User: The target is the BRCT domain of DNA ligase from Pseudoalteromonas translucida.

Target sequence: AQEQPLAGLVYVLTGTLNTLNRNDAKARLQQLGAKVSGSVSAKTDALVAGEKAGSKLTKAQDLGIDVLTEEDLINLLEQHNG

Starting antibody Fv: VH: QVQLQESGPGLVKPSETLSLTCTVSGFSIYGFANHWVRQAPGKGLEWLGVIDYKGNTHYNTPFTSRLTISVDTSKNQFSLKLSSVTAADTAVYYCARGMIRILYHWGQGTLVTVSS VL: EIVLTQSPDFQSVTPKEKVTITCRASQSIDEALHWYQQKPDQSPKLLIKHTDVLMSGIPSRFSGSGSGTDFTLTINSLEAEDAATYYCQQGYSMPLTFGQGTKLEIK

The two are predicted to dock like this:
């Protein structure tokens, strides 16, 4: 199999998604090769922050982790055919 | 499978602008950050700057007045312009794709010589 | 800006020996330290991200450790193909910085 676009990257989803179903978003990221974790750590590559993202967003910002909005995630999934 | 290729003139005259383009193939650059790094002959790696897919940039301090990095997601490309070059800017220039703070995939590099 | 100082600058080593390269940061960078390998006439390749996460396809003889200001790259049983220059890079704050490099040669 060919290397997937997000292979080796660890994503965390947090907060409320207004457009995407959370389980579908997770599955689509995983289909693109990402690992989706329930908690933010220094080893997290990106956080998708929905509304009311809370303490996970604060932690990601403190750790300098790339942060995407839900709109960013939608575009990312579309650009990579996820 | 992801491939990055630098392109542009290999010789630039002093005081002119060095201009390079990185073309990414295999996967879209959307959702990633795009870096430029250079390496003077026989020297170490020097990070120049980064642009994310939305156009937000960070430049290394010595280059803030001379460096412009741009991205064109529709062409899957990002570019470097370094103005007012001198012989000290002679180096192999690498493009790299990654996240904002990590460089995952590197191009093969292109030597740019600044000489009269 | 955060200065990374590698030790040693150069090391000539015998195959199968354990090699340790250190990287010291001028301030705490938590675990935001990454290691790259650059073989002669090649572009750099990411070996280890976030201090100790080994990238896919990198041999298990490579490992990383540390936190805060002191970090180590270890090659547990050196192979001839490991002759290269190794760079650490901090991802804690902008601007991103690299160490000066450590060149390994095979005796």

Reply: Every structure and outcome here is computed, and none has been confirmed by experiment.

User: Numbering each chain sequentially, which direction does binding move with heavy-chain Phe27Leu?

Reply: Predicted binding stays about flat. Phenylalanine lies against target Glu3, Gln4 and Pro5, while the smaller leucine keeps Pro5 and trades the others for His80. The exchange appears even, and the starting design remains the current lead.

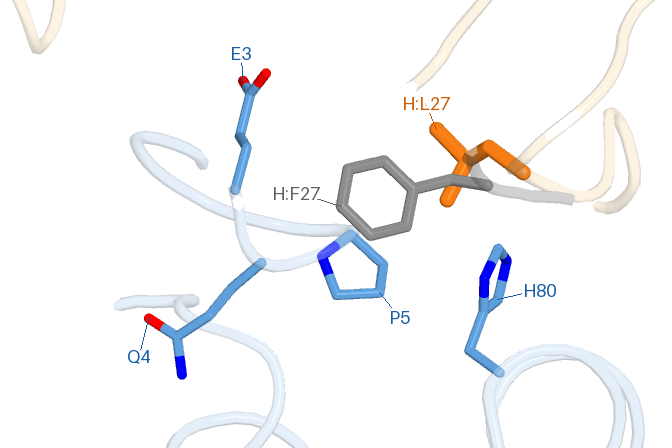
Heavy-chain Phe27Leu, with the old side chain in gray, the new one in orange, and target Glu3, Gln4, Pro5 and His80 in blue. Here and below, any dashes link polar atoms that lie close in one sampled model; the description keeps to bonds found in a majority of the models.

User: Should I prioritize heavy-chain Lys54Arg when choosing which binders to make?

Reply: There is no particular reason to, as modelled binding is essentially unchanged. Both positive side chains form a salt bridge with target Asp72, which probably makes them interchangeable despite some shifts in nearby contacts. Lysine stays.

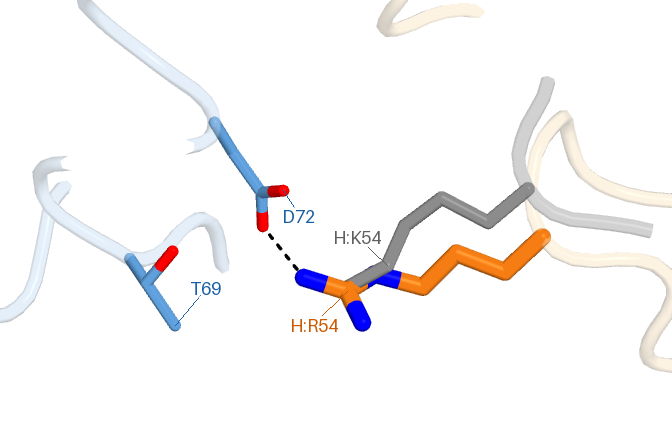
Heavy-chain Lys54Arg beside target Thr69 and Asp72.

User: Do heavy-chain Tyr53His and Met99Phe together leave binding unchanged?

Reply: No, predicted binding goes up. Tyr53 rests on target Asp72, whereas histidine hydrogen-bonds to the backbone of target Val67 and touches Leu68. Phenylalanine at 99 keeps methionine's contacts with target Leu9 and Asp66 and adds Asp45 and Ala46, suggesting that the ring fills this space better. Neither mutation can be credited alone, and both enter the current lead.

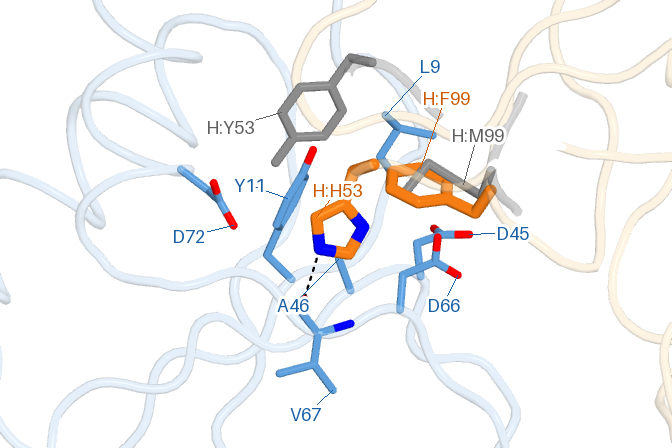
Heavy-chain Tyr53His and Met99Phe among target Leu9, Asp45, Ala46, Asp66, Val67 and Asp72.

User: Does heavy-chain Tyr104Asn improve affinity?

Reply: No, computed affinity is steady. Tyrosine touches target Leu9 and hydrogen-bonds to Asp45, while the shorter asparagine only grazes Leu9. The ring and its hydrogen bond therefore seem dispensable, but the mutation is not carried forward.

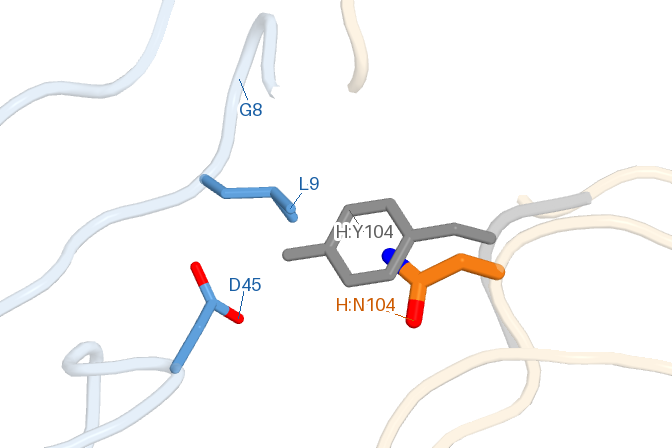
Heavy-chain Tyr104Asn near target Gly8, Leu9 and Asp45.

User: Heavy-chain Arg101Gly: keep or toss?

Reply: Toss; predicted binding worsens sharply. Arginine sits against target Gly64 and hydrogen-bonds to its backbone. Glycine removes the side chain and may loosen CDR-H3, though the mutant complex is too uncertain to show what happens.

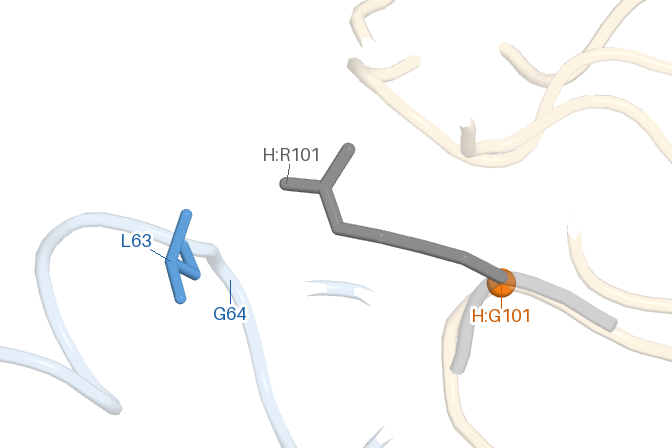
Heavy-chain Arg101Gly beside target Leu63 and Gly64.

User: Which way does binding move with heavy-chain Phe99Tyr?

Reply: Steeply downward in the prediction, so phenylalanine stays. Its ring nestles among target Leu9, Asp45, Ala46 and Asp66, where an added hydroxyl may be crowded or costly to bury. That is an inference, since this variant cannot be placed reliably on the target.

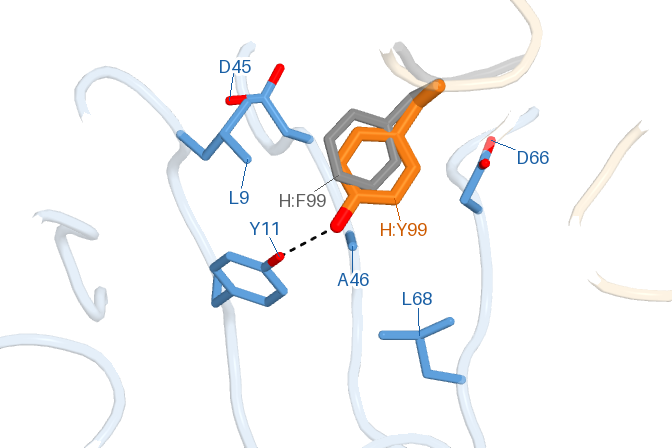
Heavy-chain Phe99Tyr among target Leu9, Tyr11, Asp45, Ala46, Asp66 and Leu68.

User: Should I prioritize light-chain Glu31Asp with light-chain His50Asn?

Reply: No, leave the pair out; expected binding falls a long way. Glu31 brushes target Lys43, and aspartate brushes both Ala42 and Lys43. Histidine and asparagine at 50 each lie against that same lysine. These contacts do not explain the drop, and the round cannot separate the two mutations.

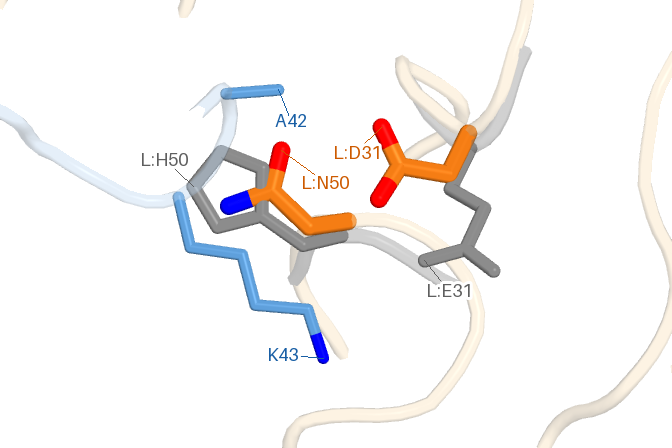
Light-chain Glu31Asp and His50Asn near target Ala42 and Lys43.

User: Does heavy-chain Ile100Thr leave binding unchanged?

Reply: No, modelled binding rises greatly. Isoleucine leans on target Asp66 and holds it through a backbone hydrogen bond. Threonine keeps that bond and adds one from its hydroxyl, so a polar partner for the carboxylate probably explains the gain. The mutation joins the current lead.

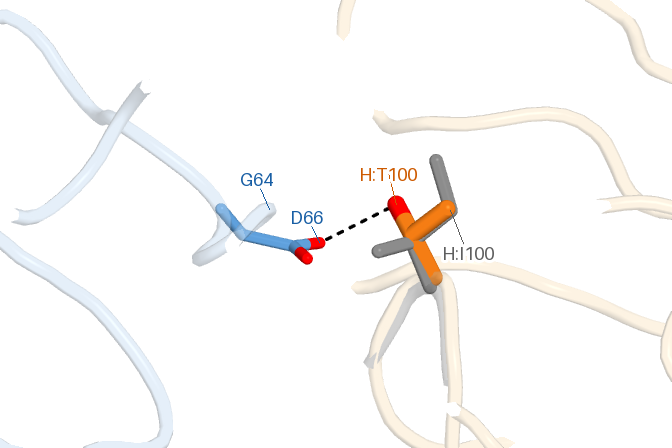
Heavy-chain Ile100Thr beside target Gly64 and Asp66.

User: Can you tell me whether heavy-chain Lys54Ala with Phe99Tyr improves affinity?

Reply: It does not; predicted affinity drops heavily, and neither is kept. Alanine loses lysine's faint contact with target Val67. Tyr99 retains the ring's contacts and adds a hydrogen bond to target Tyr11, while heavy-chain Phe32 loses target Leu9. Because Phe99Tyr also does badly alone, it is the likelier cause: a new hydrogen bond may not repay the cost of accommodating the hydroxyl.

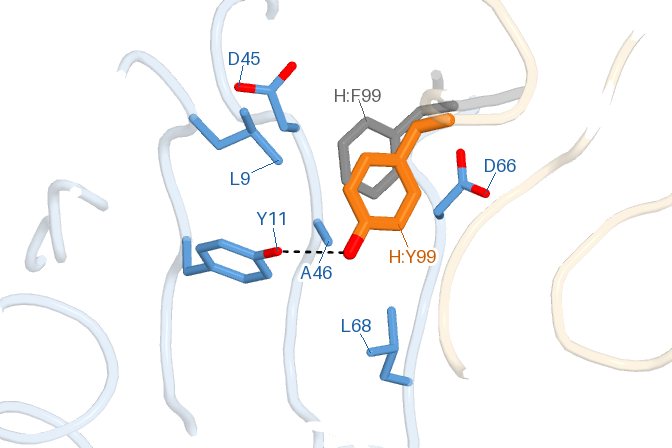
Heavy-chain Phe99Tyr with target Leu9, Tyr11, Asp45, Ala46, Asp66 and Leu68.

User: Light-chain Thr51Ala: keep or toss, binding-wise?

Reply: Either, as computed binding is about the same. Neither side chain at this CDR-L2 position makes lasting contact with the target, which likely explains the tolerance. The current lead retains threonine.

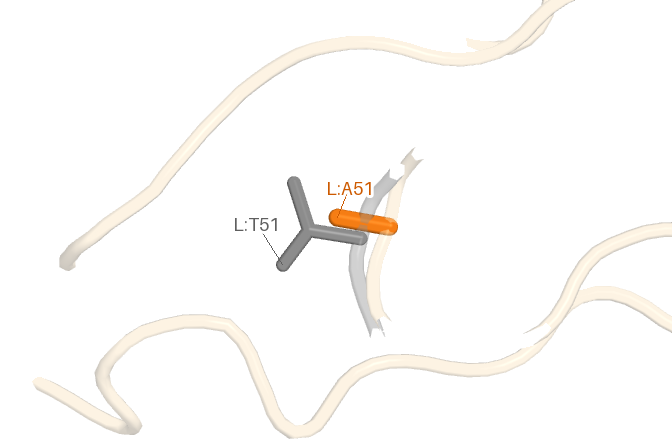
Light-chain Thr51Ala, with no target residue close enough to draw.

User: Which direction does binding move with heavy-chain Lys54Arg on the current lead?

Reply: Nowhere; the prediction is flat again. Lysine now only skims target Val67, while arginine reaches Asp72 to form a salt bridge. Pulling those charges away from water may offset their attraction. Lysine stays.

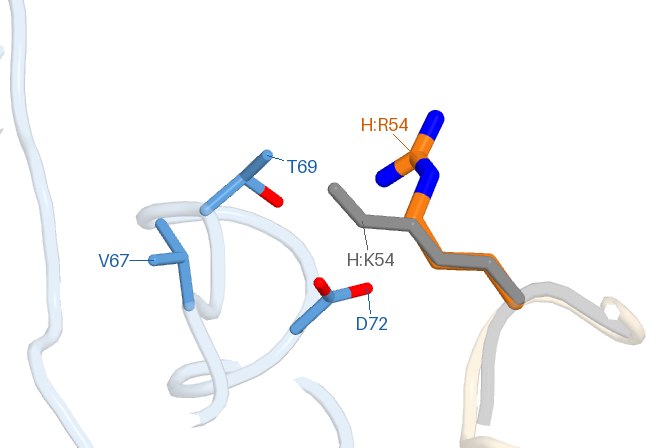
Heavy-chain Lys54Arg near target Val67, Thr69 and Asp72.

User: Should I prioritize heavy-chain Tyr104Val?

Reply: Yes; predicted binding rises, and valine enters the current lead. It gives up tyrosine's hydrogen bond to target Asp45 but stays against Leu9, which asparagine hardly reaches in the earlier round.

Elsewhere, heavy-chain Val2 and Phe27 pick up target Pro5 and Leu32, respectively, and light-chain His50 bonds to the backbone of target Ala42. Some contacts disappear, including heavy-chain Ser28's hydrogen bond to target Gln79. A compact nonpolar side chain may suit the leucine while letting the interface settle.

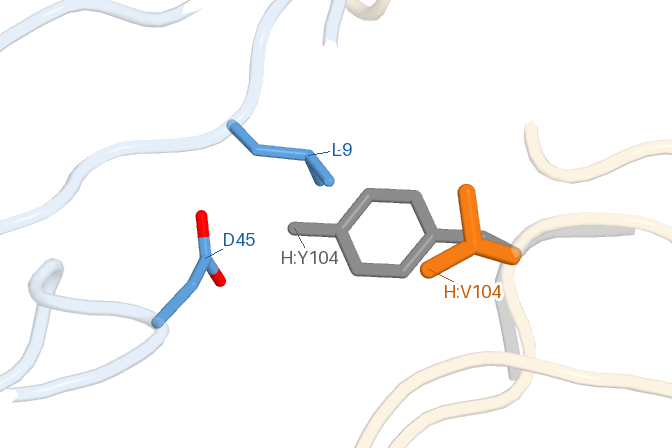
Heavy-chain Tyr104Val beside target Leu9 and Asp45.

User: Does heavy-chain Tyr30Asn leave binding unchanged?

Reply: Yes, modelled binding holds level. Both residues touch target Asn75, and asparagine adds a hydrogen bond to target Gln79, as does heavy-chain Ser28. These polar links bring no evident net benefit, so tyrosine remains.

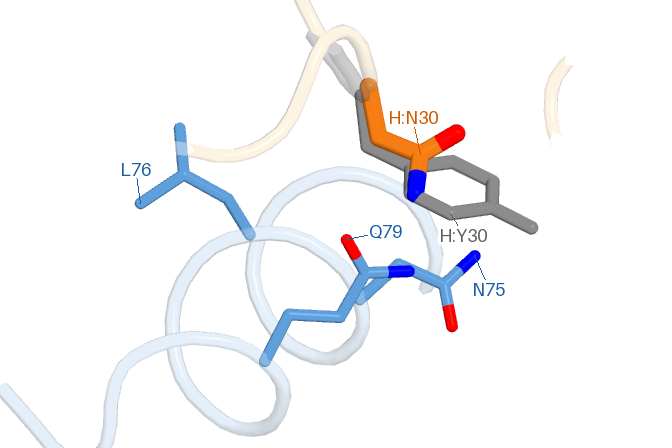
Heavy-chain Tyr30Asn near target Asn75, Leu76 and Gln79.

User: Does light-chain Tyr92His improve affinity for the target?

Reply: No, expected affinity is steady. Neither ring engages the target consistently, so this CDR-L3 position seems to lie outside the interface. The current lead is unchanged.

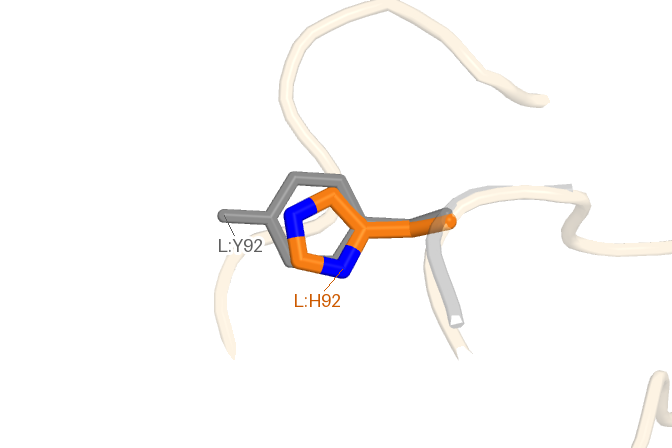
Light-chain Tyr92His, with no target residue near enough to show.

User: Heavy-chain His105Trp: keep or toss?

Reply: Either; predicted binding hardly moves. Histidine makes glancing contact with target Pro5, while the larger tryptophan rests on Leu9. More nonpolar contact here apparently adds little, and histidine stays.

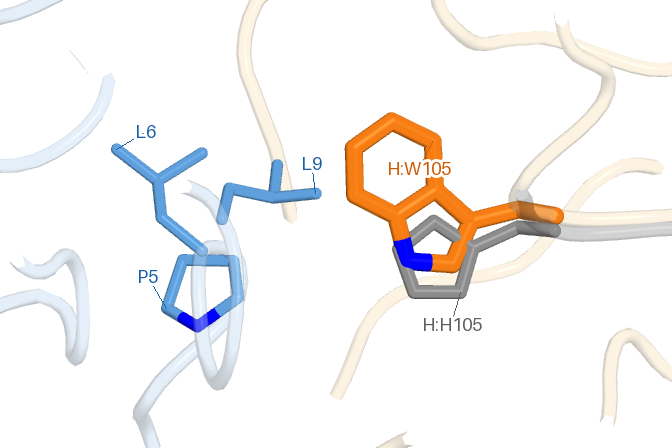
Heavy-chain His105Trp near target Pro5, Leu6 and Leu9.

User: Which design comes out best overall?

Reply: The one carrying heavy-chain Tyr53His, Met99Phe, Ile100Thr and Tyr104Val, with the light chain unchanged. It is predicted to bind far better than the starting design, and its interface is modelled with confidence.

Final sequence: VH: QVQLQESGPGLVKPSETLSLTCTVSGFSIYGFANHWVRQAPGKGLEWLGVIDHKGNTHYNTPFTSRLTISVDTSKNQFSLKLSSVTAADTAVYYCARGFTRILVHWGQGTLVTVSS VL: EIVLTQSPDFQSVTPKEKVTITCRASQSIDEALHWYQQKPDQSPKLLIKHTDVLMSGIPSRFSGSGSGTDFTLTINSLEAEDAATYYCQQGYSMPLTFGQGTKLEIK

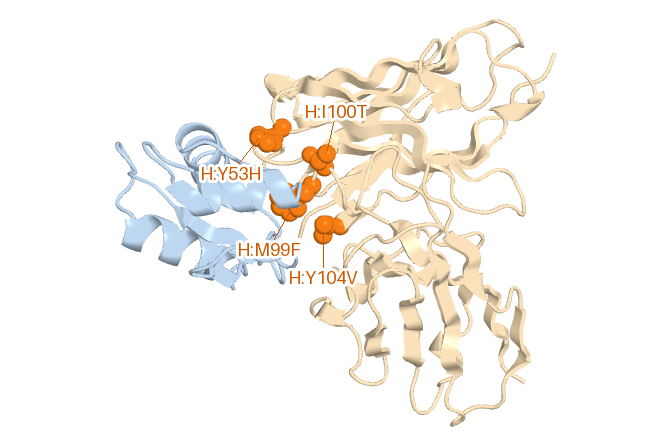
The whole final complex, with the target in pale blue, the binder in pale orange and the side chains that differ from the start as orange spheres.

User: What does this target want from a binder?

Reply: The predictions favor a CDR-H3 fitted to the surface around target Leu9 and Asp66. On the heavy chain, that means phenylalanine at 99 for nonpolar packing, threonine at 100 to hydrogen-bond with target Asp66, arginine at 101 to hold the backbone of target Gly64, and a compact valine at 104 against target Leu9. Heavy-chain His53 adds a bond to the backbone of target Val67, though its own contribution is not isolated.

Around this core, heavy-chain Phe27 and Phe32 cover target Leu6 and Leu76. The light chain supplies complementary charges, with Glu31 and Asp52 pairing with target Lys43, and Lys49 with target Asp45. Light-chain His50 hydrogen-bonds to the same target loop.

The predictions disfavor tyrosine at heavy-chain 99, glycine at heavy-chain 101, and light-chain Glu31Asp combined with His50Asn. They are indifferent to the single mutations tried at heavy-chain 27, 30, 54 and 105 and light-chain 51 and 92, even where these add a salt bridge or hydrogen bond. What they reward most clearly is matching side-chain size and polarity to the target at the core.